# Mutational analysis of a nanobody against a CMP/dCMP-type deaminase domain-containing protein

The target was a CMP/dCMP-type deaminase domain-containing protein.

Target sequence: MTMNQRPSRPLTLMEVAELYAKRSTCSRAHVGVVIAHEGRILSTGYNGSPAGMPHCNHSDDPPDYPGCRTAVHAEANAIAFAAKHGIRLSDAELYTTFSPCLPCAQLIINAGICTVYIRNEYRTRDGEDLLEAASIDIIRV

Starting nanobody, numbered sequentially along the chain: QVQLVESGGGLVQAGGSLRLSCAASGSISEISLIGWYRQAPGKQRELVAAIVRGEGPLYADSVKGRFTLSRDNAKNTVYLQMNSLKPEDTAVYYCNVIGGGEYWGQGTQVTVSS

Backbone model:
């Protein structure tokens, strides 16, 4: 009998992604991403304005305004970080606090990521449907 | 085979301070995560502080502003400075390192009396 319960590795990494989500400055959404392979964290990201640009502001948006258009999505930021620093992502696992939108799913596929762990569902399923069509494993955490 | 050893736990009154240490017995290659977790009786373990790929520290909302995670690379040791302790901080605290493998310490008890 164990004296304590260790979190599983997917849960451990998802909790890191949730801490990254809290760094987001977007007033409508806080999304965090961790990319890992063979147990090691390769890249991280959260949704935010491109480097050097002003933070987004949604205080005047109507209630039905569709999403933030100025912030880069967490998945895209994590993949771009890897590209900037020469970090290979082929065969990696991506942990995201929300399911990817369609454009992020396209990037995930072309980065060579083979497994996606998701905590919360996105408003639409088109991103997840594309990942499934590309035979990428989707695991709920 | 690398081991992590936590120390610095104990009993403290609310409002007090403790500093936890986590020492590695050997080198851990290419560290990608250094984290402190805690587990209170009857509750699931929660991540309270982390350094990820050398960036951070990041903190859970429940401890932000009160806890500080730091490293002393010369001593191969990580610290968690805990200030303004509350009874709800009572838990066993574990350090966790991910690098060439995944390593967990045995835990150190922190008890905060009201």
């Amino acid at each position: 009998m164990t004296m304590n319960q260790r979190p599983s590795r997917p849960l451990t990494l998802m909790e890191v992604a949730e801490l990254y989500a809290k760094r987001s400055t977007c007033s409508r959404a806080h999304v965090g991403v961790v990319i890992a392979h063979e147990g090691r964290i390769l890249s991280t990201g959260y949704n935010g304005s491109p480097a050097g640009m002003p933070h987004c502001n949604h205080s005047d948006d109507p209630p039905d305004y569709p999403g933030c258009r100025t912030a880069v999505h967490a998945e895209a930021n994590a993949i771009a970080f890897a590209a900037k620093h020469g970090i290979r992502l082929s065969d990696a696992e991506l942990y995201t606090t929300f399911s990817p939108c369609l454009p992020c799913a396209q990037l995930i596929i072309n980065a060579g990521i083979c497994t996606v762990y998701i905590r919360n569902e996105y408003r639409t399923r088109d991103g997840e449907d594309l990942l499934e069509a590309a035979s990428i494993d989707i695991i709920r955490v | 085979q690398v081991q992590l050893v936590e120390s610095g736990g104990g009993l403290v009154q609310a409002g007090g301070s403790l500093r936890l240490s986590c020492a590695a017995s050997g080198s851990i290659s290419e560290i990608s995560l250094i984290g402190w977790y805690r587990q209170a009786p009857g509750k699931q373990r929660e991540l309270v502080a982390a350094i990820v790929r050398g960036e951070g520290p990041l903190y859970a909302d429940s401890v932000k502003g009160r806890f500080t995670l730091s490293r002393d690379n010369a001593k191969n040791t990580v610290y968690l400075q805990m200030n303004s302790l509350k009874p709800e901080d009572t838990a066993v605290y574990y350090c966790n390192v991910i690098g060439g493998g995944e390593y967990w310490g045995q835990g150190t008890q922190v008890t905060v009396s009201s």

All structures were predicted, and every judgement of binding was computed from them rather than measured.

## 1. G99D

The CDR3 mutation G99D made the modelled interaction much stronger than that of the starting design. Glycine had only grazed target R40, whereas aspartate formed a salt bridge with it. Elsewhere, binder Y37 gained a hydrogen bond to target E15, binder Y94 met target M3, and binder I98 settled against target R9, although binder E102 lost its salt bridge to R9. Placing a carboxylate beside the arginine was the likeliest source of the gain. This variant became the template.

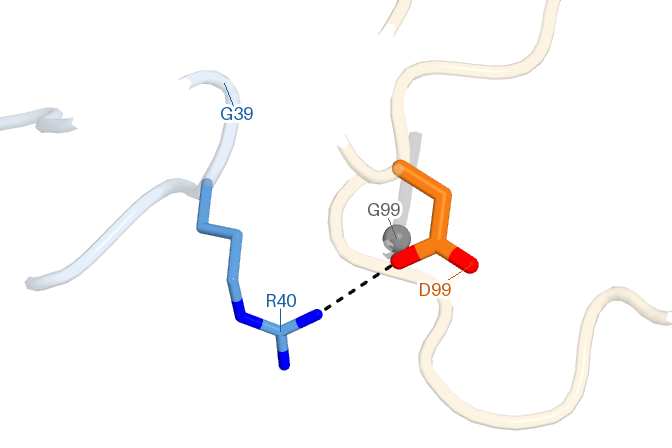
G99D near target G39 and R40, with the old side chain in gray, the new one in orange and target residues in blue. Only one of the repeated predictions is pictured each time, with dashes for its possible hydrogen bonds; some don't hold up in repeat predictions, and the text doesn't count them.

## 2. N96D

N96D, at the base of CDR3, was predicted to be deleterious relative to the template. Asparagine had lain at the edge of target T12, while aspartate paired with target R6 and the nanobody shifted its pose. Among other changes, binder R45 lost a hydrogen bond to T12 as binder Y37 gained one, and binder R53 left target I41. The new salt bridge apparently did not compensate for the rearrangement.

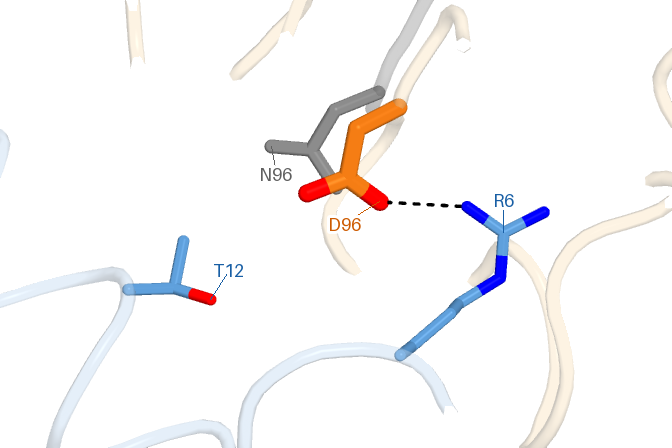
N96D with target R6 and T12.

## 3. A50L

With A50L in CDR2, the design ranked lower than the template. Alanine had scarcely reached target L19, and leucine rested against both V16 and L19 of the target helix. Hydrophobic contact of this kind is usually favorable, but binder R45 lost its hydrogen bond to target T12 and binder R53 lost its hold on target I41. The larger side chain may have disturbed the surrounding fit, despite new contacts such as binder L33 with I41.

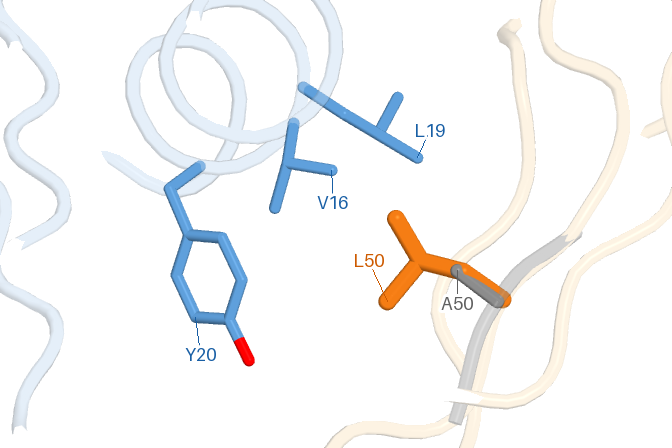
A50L beside target V16, L19 and Y20.

## 4. E30S

E30S in CDR1 was predicted to be neutral. Although this glutamate had formed a salt bridge with target R40 in the starting design, it had no consistent contact in the template, and serine merely brushed R40. With binder D99 already paired to that arginine, the charge at position 30 seemed dispensable. The template was unchanged.

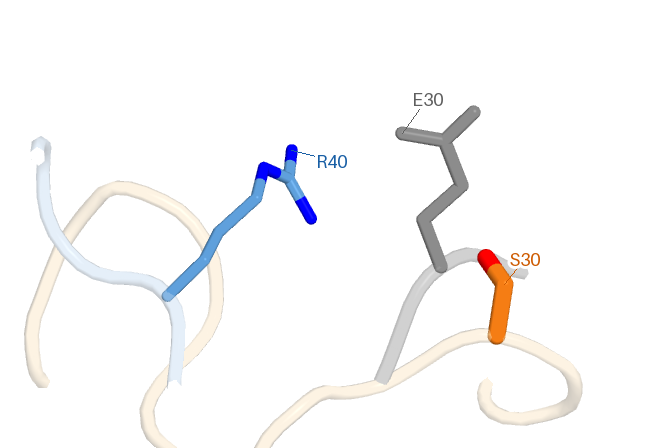
E30S and target R40.

## 5. S32D

The modelled interaction became weaker with S32D in CDR1. Serine had lain against target R40 and hydrogen-bonded to the backbone of target I41. Aspartate preserved both interactions, made further contact with I41 and added a salt bridge to R40. However, binder I98 lost its contacts with target R9, T12 and L13, even as binder E102 regained its salt bridge to R9. Accommodating a larger, charged residue here may have unsettled CDR3.

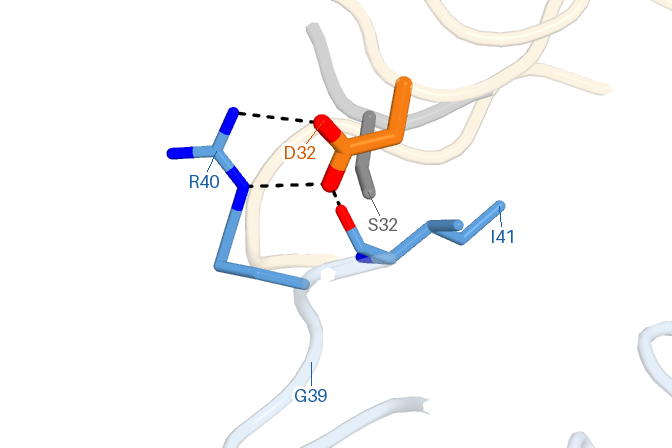
S32D alongside target G39, R40 and I41.

## 6. G56P

G56P in CDR2 was predicted to be beneficial. Glycine had made no persistent contact, and proline came only marginally within reach of target R23, while binder R53 lost its contacts with target I41 and L42. These changes did not explain the gain, though proline restricts the backbone and may have steadied the loop. The result also suggested that the R53 contacts were expendable. The template now carried G56P+G99D.

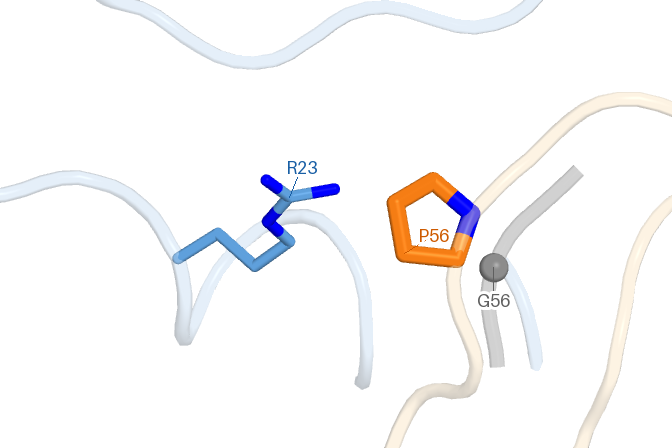
G56P near target R23.

## 7. L33T

L33T in CDR1 ranked far lower than the new template. Leucine had made hydrophobic contact with target V16, whereas the shorter, more polar threonine touched target I41 instead. Binder S32 lost its hydrogen bond to the I41 backbone, the backbone of binder E30 lost one to target R40, and binder I98 withdrew from target R9. A nonpolar side chain long enough to reach V16 therefore appeared to help seat CDR1.

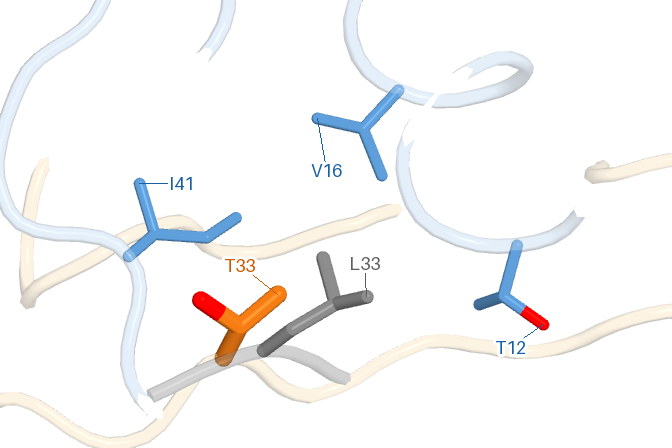
L33T among target T12, V16 and I41.

## 8. I98Y

The CDR3 mutation I98Y left the modelled interaction about as strong as before. Isoleucine had nestled against target R9, T12 and L13, and tyrosine retained R9 and L13 while exchanging T12 for target G39. Binder V52 gained contact with target T44, but hydrogen bonds were lost from binder Y37 to target E15 and from binder G100 and E102 to R9. The ring seemed to be tolerated without net benefit, and the template kept isoleucine.

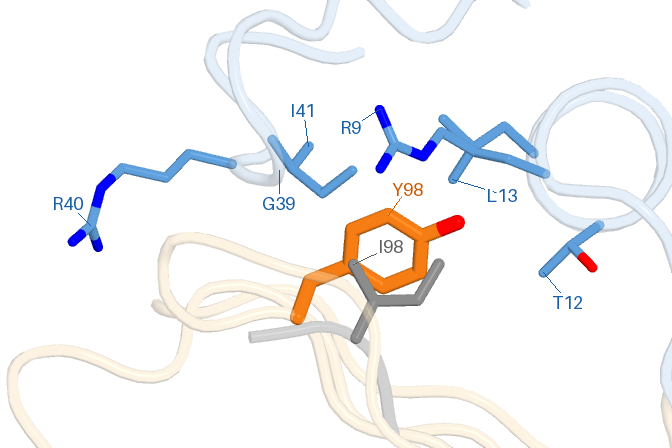
I98Y with target R9, T12, L13, G39, R40 and I41.

## 9. E55G

E55G in CDR2 was predicted to be deleterious. Glutamate had made only glancing contact with target Y20, T44 and F81, and glycine made no stable contact at all. Such faint interactions offered an incomplete explanation, and the added flexibility of glycine may also have loosened the loop.

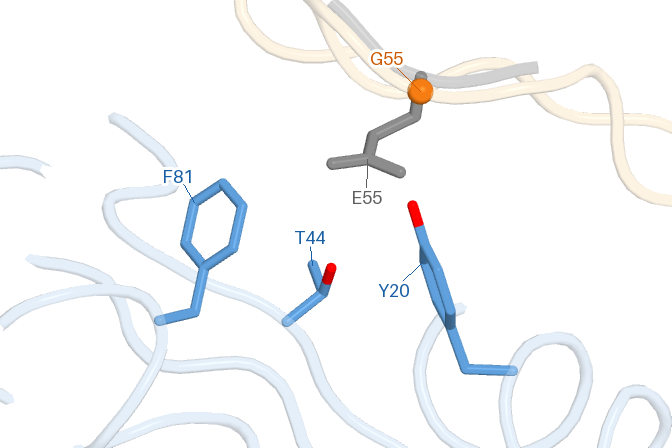
E55G near target Y20, T44 and F81.

## 10. G100F

Introducing G100F into CDR3 made the modelled interaction much weaker. The glycine backbone had hydrogen-bonded to target R9 and to the backbone of target G39. Phenylalanine lay against target R40 but retained neither bond. Having no side chain probably allowed the loop to approach closely, or to adopt a conformation that other residues disfavor.

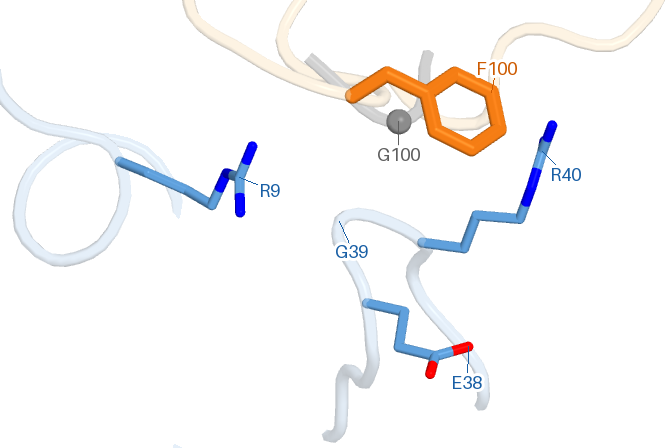
G100F with target R9, E38, G39 and R40.

## 11. D99S

D99S ranked far below the template. The salt bridge from this CDR3 position to target R40 disappeared, and serine only skimmed target G39. Backbone hydrogen bonds from binder E30 to R40 and from binder G100 to target R9 were also lost, as was the contact of binder I98 with target T12. Since both glycine and serine fared much worse than aspartate, the negative charge probably mattered more than polarity alone.

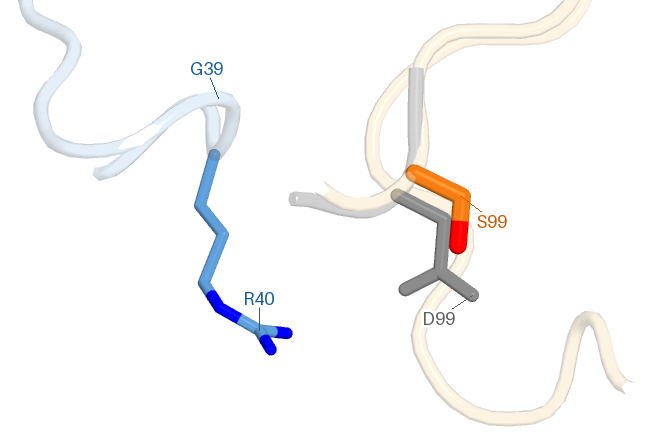
D99S beside target G39 and R40.

## 12. V52T

V52T in CDR2 was predicted to be strongly deleterious. Valine had sat against target Y20 and I41, but with threonine the complex could not be modelled reliably, so no new contacts could be assigned. The two residues are nearly identical in shape, which suggested that a hydroxyl was poorly tolerated on this hydrophobic surface.

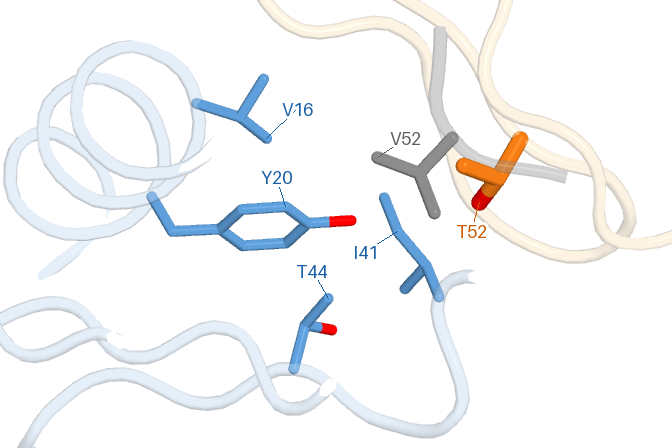
V52T with target V16, Y20, I41 and T44.

## 13. S32I

The design also ranked much lower with S32I in CDR1. Serine had touched target R40 and bonded to the backbone of target I41, whereas the isoleucine variant yielded no dependable binding geometry. Isoleucine is bulky and its side chain cannot form hydrogen bonds. Together with S32D, this pointed to a preference for a small, neutral, polar residue.

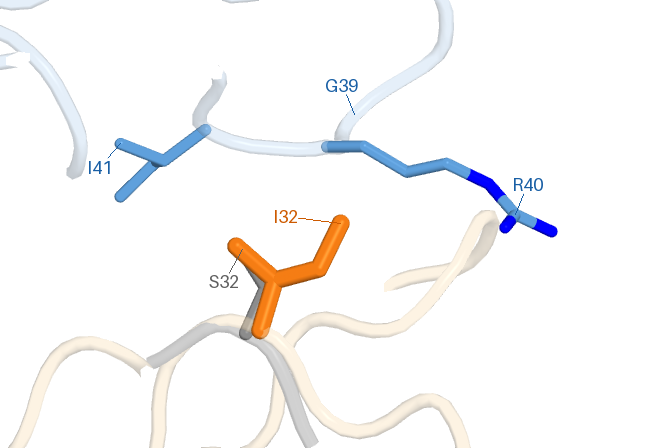
S32I near target G39, R40 and I41.

## 14. G100E

G100E in CDR3 weakened the modelled interaction considerably. Glutamate kept the backbone hydrogen bond that glycine had made to target R9, but lost the one to target G39 and formed no salt bridge with the nearby arginines. Binder I98 also parted from target L13, and binder E102 lost close contact with R9. Aromatic and acidic replacements had now both broken the G39 bond, supporting the inference that this position had little room for a side chain.

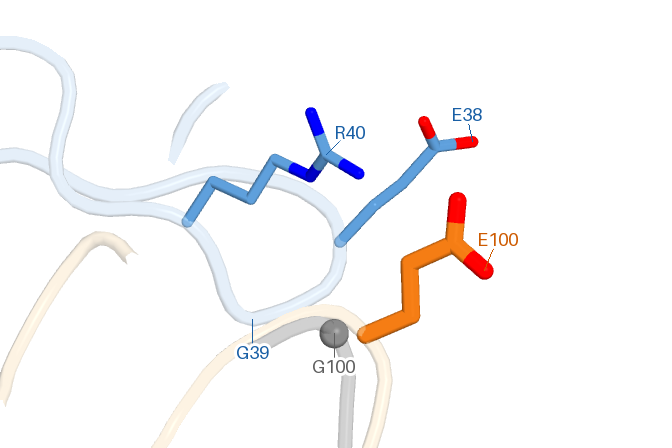
G100E beside target E38, G39 and R40.

## 15. I31M

I31M in CDR1 ranked higher than the template. Neither isoleucine nor methionine made lasting contact with the target, and the backbone of binder E30 lost its hydrogen bond to target R40. The contacts did not account for the improvement, which may have arisen indirectly through the conformation of the loop. The mutation was retained.

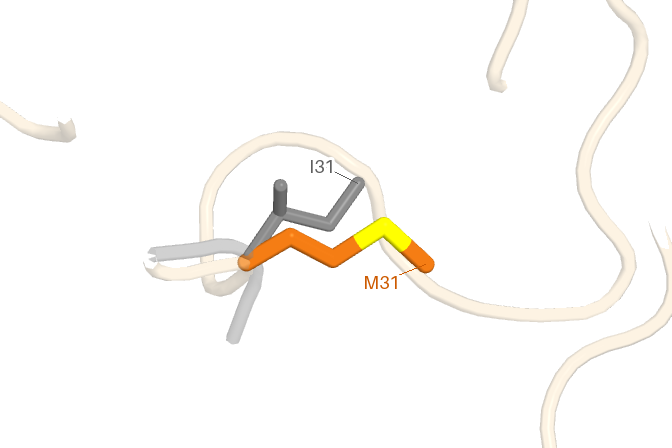
I31M, with no target residue close enough to be drawn.

## The resulting design

The best design was I31M+G56P+G99D. Its interface was predicted with confidence, and its modelled interaction was much stronger than that of the starting nanobody.

Final sequence: QVQLVESGGGLVQAGGSLRLSCAASGSISEMSLIGWYRQAPGKQRELVAAIVRGEPPLYADSVKGRFTLSRDNAKNTVYLQMNSLKPEDTAVYYCNVIDGGEYWGQGTQVTVSS

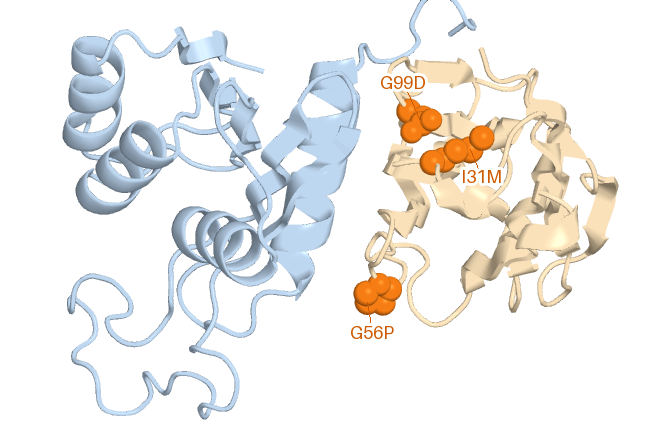
The whole final complex, with the target in pale blue, the binder in pale orange and side chains that differ from the start as orange spheres.

## What the predictions favored

Around target G39, R40 and I41, the predictions favored aspartate at binder position 99 for a salt bridge to R40, glycine at 100 for backbone bonding to G39 and target R9, and serine at 32 for a hydrogen bond to the I41 backbone. The hydrophobic surface formed by target V16, Y20 and I41 was best matched by binder L33 and V52. Binder position 98 accepted isoleucine or tyrosine against target R9 and L13. Methionine at 31, glutamate at 55 and proline at 56 were also preferred, possibly for their effects on loop shape.

Further contacts in the final model were not tested by mutation. Binder L47 and L58 covered the target helix around L19, binder Y37 hydrogen-bonded to target E15, and binder D61 paired with target K22.

The predictions disfavored threonine at binder positions 33 and 52, larger residues at 32, 50 and 100, and removal of the charge at 99. Acidic residues at 32 and 96 ranked lower despite forming salt bridges, so a new charge pair appeared useful only where the surrounding fit could accommodate it.